# Editing a nanobody against a DUF4258 domain-containing protein

Our target is a DUF4258 domain-containing protein from the Microgenomates group.

Target sequence: MKIILTKHVLKRLEERNIKGVWAKQCAKEPDFVFPAGDNKKAYLKDLGKNYLKVIIVEEGVNLVILTAYWFAKSRLKRYNPN

Starting nanobody, numbered sequentially along the chain: QVQLQESGGGLVQAGGSLRLSCAASGRTDSLLTMGWFRQAPGKEREFVATINLIGGSTYYTDSVKGRFTISRDNAKNTVYLQMNSLKPDDTAVYYCAAAGIVILRSGSDELYNYWGQGTQVTVSS

Predicted complex (target, then binder):
């Protein structure tokens, strides 16, 4: 398994106070996964104060990180609508 | 859309064993995770164990590790909880739960959409 995080994406994450190592760890060992449209998935990991939500395209054995956001835990009820 | 029915609860002496079953029916092809929670009188519902129906990975709360085993039978859409070395503190109503997402390392009950009615487990000293 290869986790791909380009320099351009990393710069965008750092502007949101998200370290690349956190995004890679979330991609490697997520706590749970939501669908995110088309062939994208949202990998989420509990980092204490918030979840980190990492948007990923799965390409064979490779995981491509497209972006990431801080995700407030209070939003979890609304995000899983079943 | 999905119905869950627990069975296998009962009264058992401390140190004994029980096997709980949870049968899923309805639109079960959408389920990706099943798990067990429990609630003792006057306490909040707590996470026990979960199993990912795709890869078979399991996750347990610390107090049951090494004593409880979650497993599944995909042919029947049934999940089991084998409970060994039971203690009085394990006394609770045990609830089966299911979700349409992959859950790997979380005990948050907010992630589960479908719930059974519960089965009572009572462990006497």
């Amino acid at each position: 398994m290869k986790i791909i995080l380009t320099k351009h994406v990393l710069k965008r994450l750092e502007e949101r106070n998200i370290k690349g190592v956190w995004a890679k760890q979330c991609a490697k060992e997520p706590d749970f996964v939501f669908p995110a449209g088309d062939n994208k998935k949202a990998y989420l990991k509990d980092l204490g104060k918030n979840y980190l939500k990492v948007i990923i395209v799965e390409e064979g054995v490779n995981l491509v990180i497209l972006t990431a956001y801080w995700f407030a835990k209070s939003r979890l009820k609304r995000y899983n609508p079943n | 859309q999905v119905q869950l029915q627990e069975s296998g609860g009962g009264l058992v002496q401390a140190g004994g064993s029980l096997r709980l079953s949870c049968a899923a029916s309805g639109r079960t092809d959408s389920l990706l995770t099943m798990g067990w929670f429990r609630q003792a009188p006057g306490k909040e519902r707590e996470f026990v164990a979960t199993i990912n129906l795709i890869g078979g990975s399991t996750y347990y709360t610390d107090s049951v590790k090494g004593r409880f085993t979650i497993s599944r039978d995909n042919a029947k859409n049934t999940v089991y909880l084998q409970m060994n070395s039971l203690k009085p503190d394990d006394t609770a109503v045990y609830y089966c739960a299911a979700a349409g997402i992959v859950i790997l390392r979380s005990g948050s009950d907010e992630l589960y959409n479908y719930w059974g009615q519960g089965t009572q487990v009572t462990v006497s000293s």

Every structure and binding outcome here is a computational prediction, and none has been measured.

## L104P

We begin in the nanobody's CDR3 with L104P, which is predicted to destabilize the complex severely. L104 makes a backbone hydrogen bond with D31, on a strand of the target. With proline, the model finds no reliable way to seat the binder. Proline has no amide hydrogen and restricts the backbone, so it probably suits this strand-like pairing poorly. We keep the starting design.

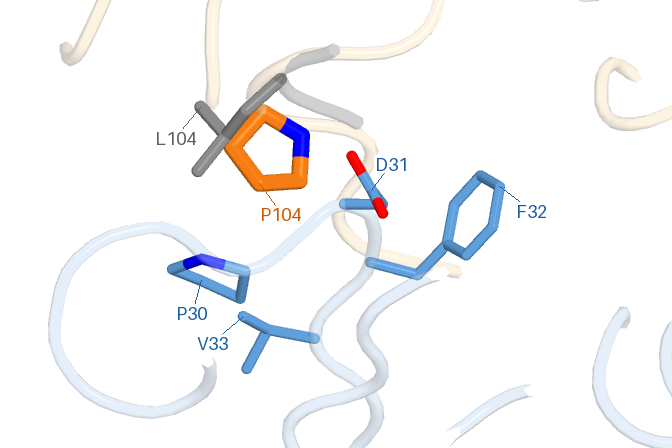
L104P near target P30, D31, F32 and V33, with the old side chain in gray, the new one in orange and target residues in blue. Throughout, dashed lines are the polar contacts of just the one model drawn; the description keeps to bonds found in a majority of the models.

## N52R and V102W

Now take N52R in CDR2 together with V102W in CDR3. Computed binding goes down sharply. N52 has no lasting contact with the target, while V102 pairs its backbone with target V33. Both replacements are bulkier, and arginine adds a charge, but the variant's placement is too uncertain to show what either does. We can't divide the blame, and we keep neither.

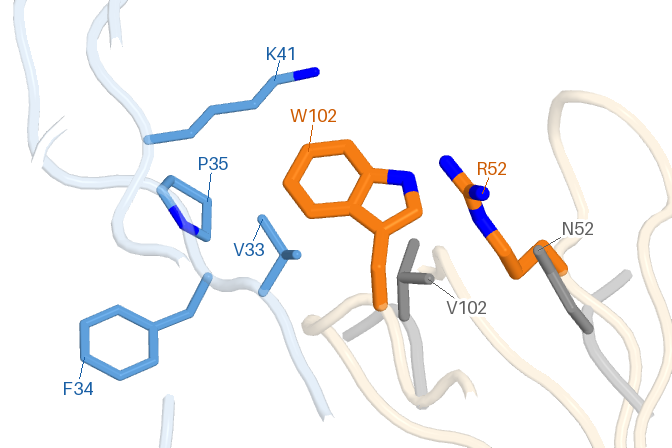
V102W and N52R, shown with target V33, F34, P35 and K41.

## L111N

With L111N, in CDR3, the modelled interaction gets much weaker. The leucine lies against target F32 and L76, a hydrophobic patch formed by a strand and a loop. Asparagine is similar in size but polar, and with it no dependable binding arrangement emerges. The likely lesson is that this patch needs a nonpolar partner. Leucine stays.

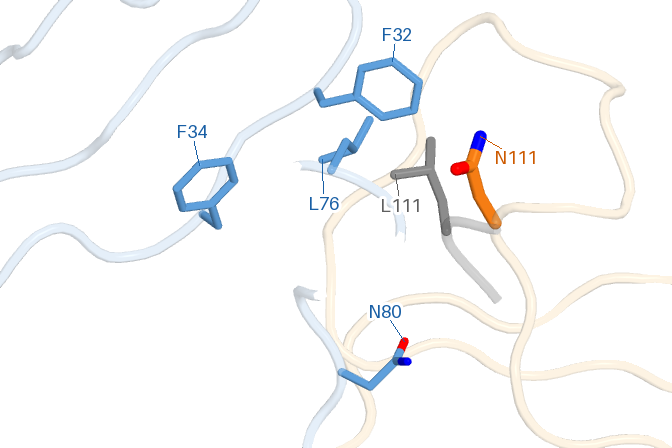
L111N beside target F32, F34, L76 and N80.

## I101F and S108L

This variant pairs I101F with S108L, both in CDR3, and is expected to reduce affinity greatly. Beforehand, I101 rests against target F34 and S108 just grazes target L76. Afterwards, the binder has no well-defined position. A rigid phenyl ring may not fit where isoleucine does, but two edits arrive together, so that remains a guess. The starting design is still the best design so far.

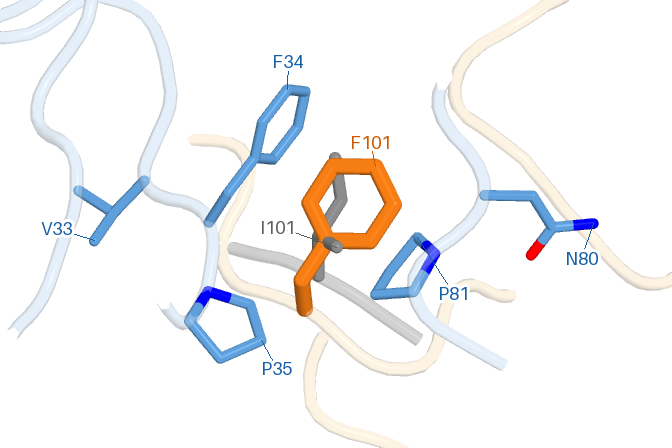
I101F with target V33, F34, P35, N80 and P81.

## G100Y and L104I

Next come G100Y and L104I, again in CDR3. Computed binding goes up by a wide margin. Glycine 100 makes no consistent contact, whereas tyrosine reaches Y79, N80 and P81 in a loop near the target's C terminus. Isoleucine 104 preserves the backbone hydrogen bond with target D31, and binder S106 now meets target F32.

Aromatic rings sit well against proline and other aromatics, so the tyrosine is a tempting explanation, although this variant doesn't separate the two edits. We carry both forward.

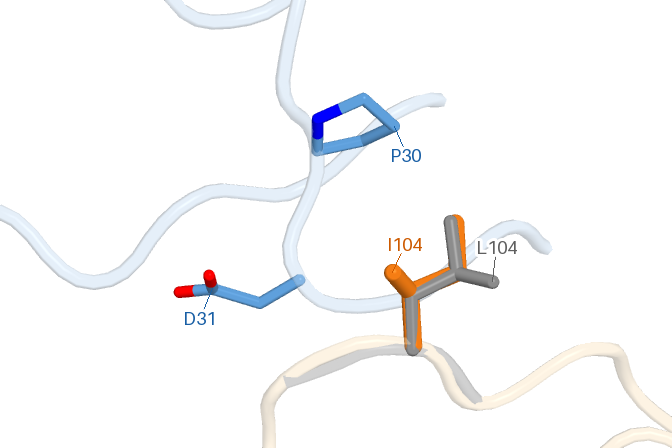
L104I next to target P30 and D31.

## V102W

On that new background, V102W by itself is predicted to stabilize the complex. The backbone bond to target V33 survives, and the tryptophan adds side-chain contact with target V33, P35 and K41. Its broad ring plausibly covers nonpolar surface that valine can't reach, including the hydrocarbon stem of the lysine. Along the binder's loop, I103 gains contact with target F32, L111 reaches target K77, and E110 forms a backbone hydrogen bond with target R78.

This casts suspicion on N52R in the earlier pair, though the background has changed too. The variant becomes the best design so far.

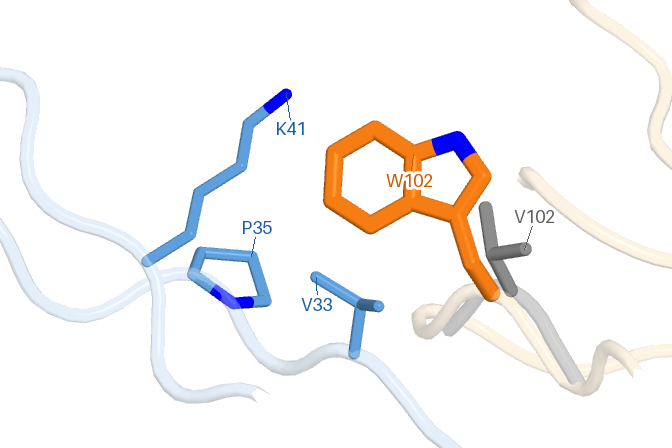
V102W alongside target V33, P35 and K41.

## W102F and Y112F

What about W102F with Y112F, both in CDR3? The modelled interaction gets far weaker. Phenylalanine 102 keeps the backbone bond to target V33 but gives up the side-chain contacts with V33, P35 and K41. Position 112 only brushes target R78, with either ring. Binder I101 and I103 also lose target F32, L111 loses target K77, and R105 comes near target K45, another positive charge.

The smaller ring at 102 may simply fall short, but the missing hydroxyl at 112 could matter as well. We drop both edits.

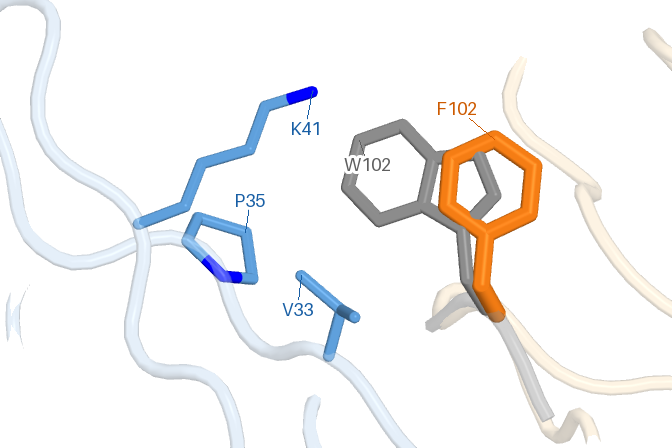
W102F with target V33, P35 and K41.

## I54S

Moving to CDR2, I54S leaves computed binding essentially unchanged. Neither isoleucine nor serine keeps up any contact with the target, which is probably why trading a greasy side chain for a small polar one matters so little. The best design so far stays as it is.

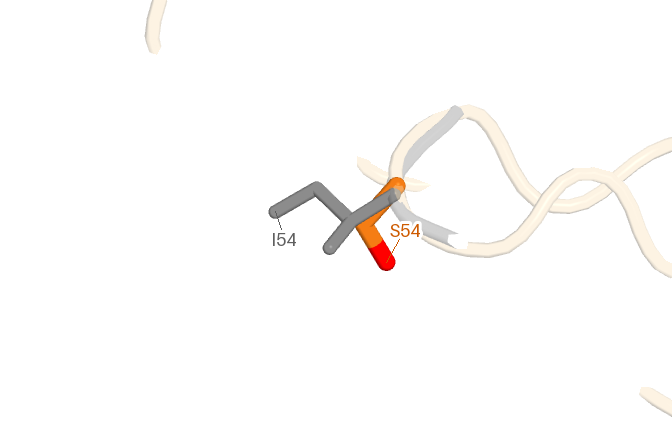
I54S, with no target residue close enough to be drawn.

## Y112V

Back in CDR3, Y112V is expected to reduce affinity. The tyrosine makes only glancing contact with target R78, while the valine variant has a backbone hydrogen bond to it. Binder L32 also picks up target P35, and binder N113 picks up target R78. These gains don't explain the decline. Perhaps tyrosine helps shape the binder's own loop, and in any case we keep it.

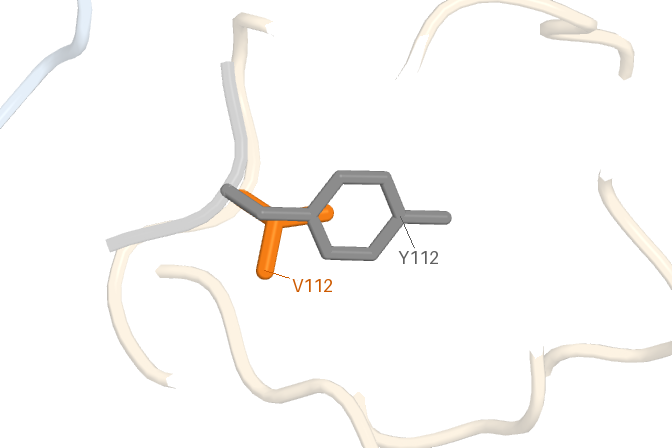
Y112V, with no target residue near enough to appear.

## Y100W and Y112W

Here two CDR3 tyrosines grow, through Y100W and Y112W, and computed binding goes down steeply. Tryptophan 100 still touches target Y79 and P81 but loses N80. Tryptophan 112, like the tyrosine, hardly reaches target R78. Elsewhere in the binder, I101 loses target F32, W102 loses P35 and L111 loses K77. N113 gains target R78, and R105 gains a salt bridge with target D31 while also approaching the like-charged K45.

The larger rings seem to disturb the fit along the loop, though we can't say which matters more. Both tyrosines remain.

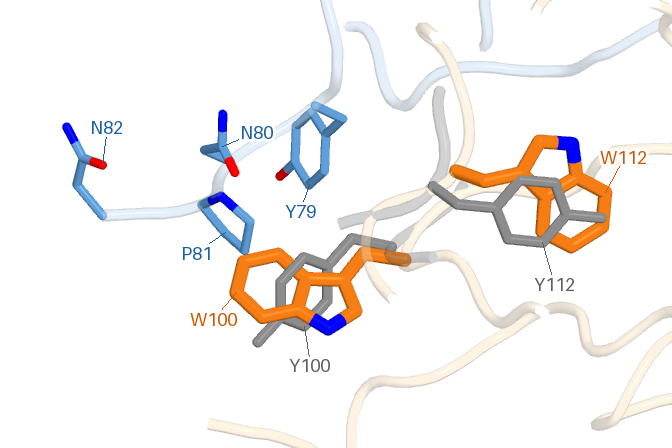
Y100W and Y112W, shown with target Y79, N80, P81 and N82.

## S106R and Y114N

The CDR3 edits S106R and Y114N are together predicted to destabilize the complex substantially. Arginine 106 retains the serine's contact with target F32 and adds a hydrogen bond to target Y51. Asparagine 114 loses the tyrosine's faint contact with target N80. Meanwhile binder E110 loses its backbone bond with target R78, and I101 and L111 part from target F32 and K77, respectively.

So a new hydrogen bond can come with losses elsewhere that apparently outweigh it. Either edit could be responsible, and neither goes forward.

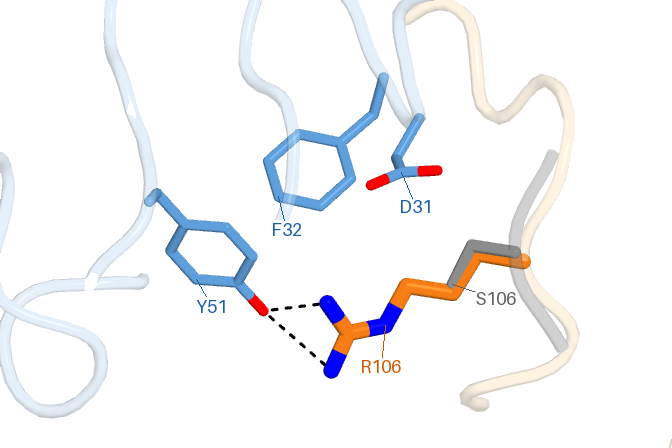
S106R near target D31, F32 and Y51.

## W102P and I103L

For W102P and I103L, neighbours in CDR3, the expected result is a large loss of affinity. W102 supplies the backbone bond with target V33 and covers V33, P35 and K41, while I103 leans on target F32. After the edits, the model can't settle on a docked position. Proline is the likelier cause, since it removes both the ring and the amide hydrogen, but I103L isn't tested alone. We set the variant aside.

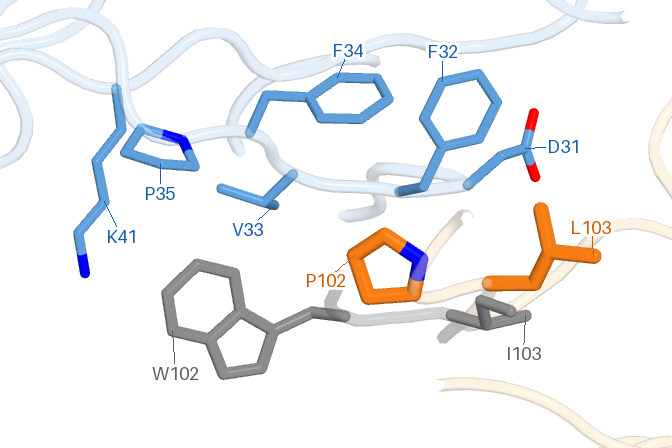
W102P and I103L along target D31, F32, V33, F34, P35 and K41.

## Y100H

With the single CDR3 edit Y100H, the modelled interaction gets much weaker. Tyrosine spans target Y79, N80 and P81, whereas histidine holds on to P81 alone. Its smaller, more polar ring presumably covers this loop less well. Recall that tryptophan also lost N80, which suggests that the particular shape of the ring matters. Tyrosine stays.

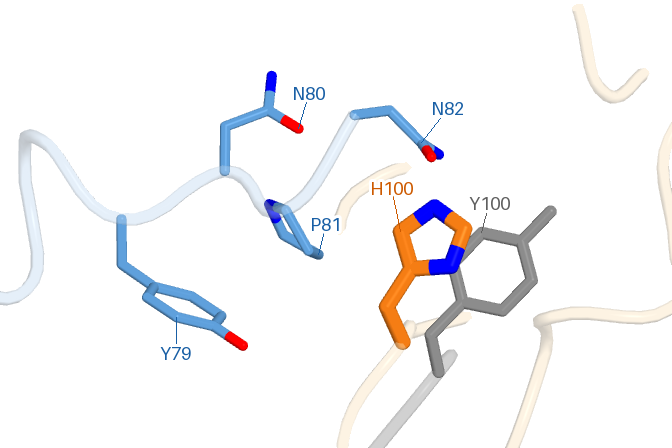
Y100H beside target Y79, N80, P81 and N82.

## R27V and Y112F

Now we combine R27V in CDR1 with Y112F in CDR3. Computed binding goes down a long way. Valine 27 loses the arginine's marginal contact with target N82, and position 112 still just skims target R78. The clearer changes are indirect, as binder I101, I103 and S106 all come away from target F32.

Every variant that replaces Y112 has fared worse, which hints at a supporting role for that tyrosine, although R27V may contribute here. The best design so far is unchanged.

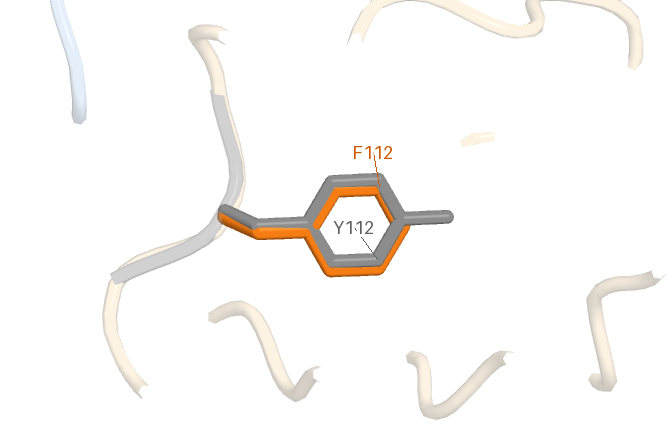
Y112F, with no target residue within drawing range.

## L32K and S108L

The pair L32K, in CDR1, and S108L, in CDR3, is expected to enhance affinity. Binder position 32 has no persistent target contact as either leucine or lysine. Serine 108 has none in this background either, but leucine lightly touches target F32, Y51 and L76. Binder I103 loses target F32, and L111 loses target K77.

Leucine may extend the nonpolar cover around target F32, but its contacts are slight and the credit belongs to the pair. Its acceptance here also points toward I101F as the earlier problem, albeit on another background. We carry both edits forward.

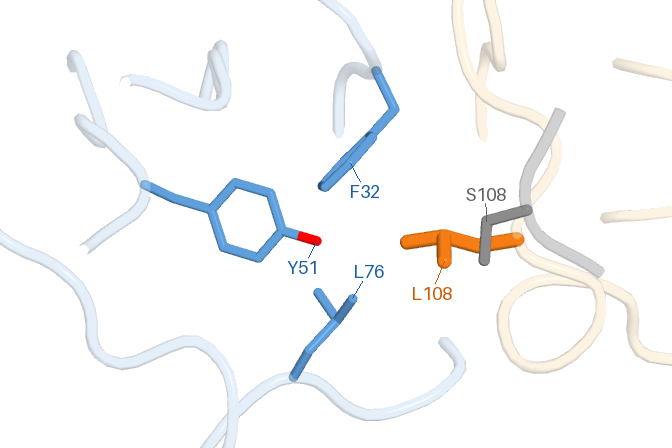
S108L with target F32, Y51 and L76.

## R105Y

The CDR3 edit R105Y is predicted to destabilize the complex markedly. In the best design so far, R105 lies against target E29, forms a salt bridge with it and makes a backbone hydrogen bond with target D31. The tyrosine has none of these contacts. The binder shifts position, and the ring ends up against target K41. A positive side chain probably helps anchor the loop at this acidic spot, so we keep arginine.

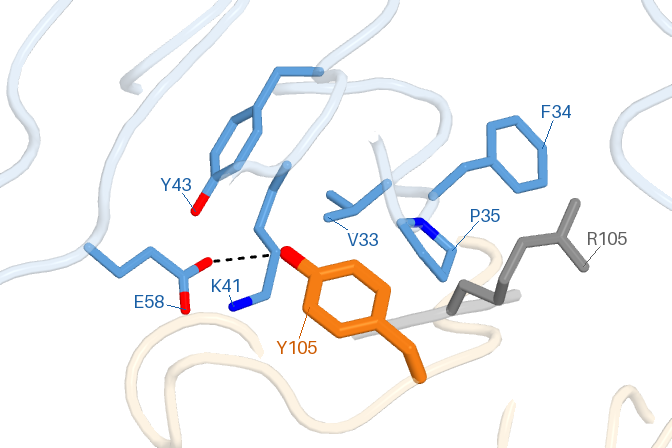
R105Y, with the old binder laid onto the new pose, near target V33, F34, P35, K41, Y43 and E58.

## The overall best design

The best design carries L32K, G100Y, V102W, L104I and S108L. It is predicted to bind far more strongly than the starting nanobody, and its interface is modelled with confidence.

Final sequence: QVQLQESGGGLVQAGGSLRLSCAASGRTDSLKTMGWFRQAPGKEREFVATINLIGGSTYYTDSVKGRFTISRDNAKNTVYLQMNSLKPDDTAVYYCAAAYIWIIRSGLDELYNYWGQGTQVTVSS

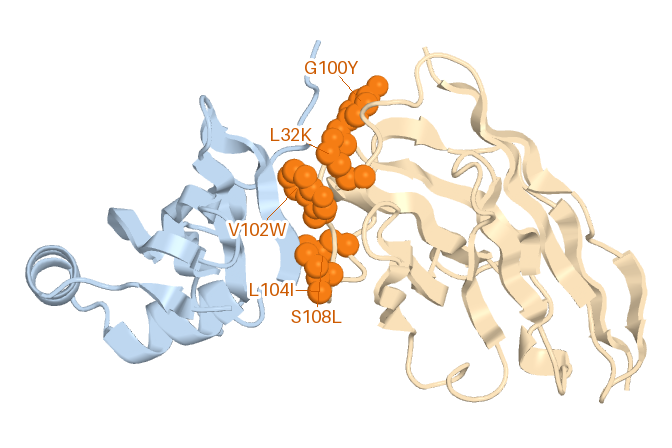
The whole final complex, with the target in pale blue, the binder in pale orange and the side chains that differ from the start as orange spheres.

## What this target wants from a binder

The predictions favor a CDR3 that runs along the target strand from D31 to P35, with binder 102 pairing its backbone with V33, and binder 104 and 105 with D31. On that frame, they favor tyrosine at 100 against the target's Y79–P81 loop, isoleucine at 101 against F34 and Y79, and tryptophan at 102 over V33, P35 and K41.

Around target F32, they favor mostly nonpolar cover from binder I104 and L111, joined by S106 and perhaps L108. Arginine suits 105, opposite target E29, while hydrogen bonds from binder E110 and N113 hold target R78 and Y79.

They argue against proline in the paired stretch, a polar residue at 111, histidine at 100 and tyrosine at 105. They also favor leaving binder Y112 alone, even though it scarcely meets the target.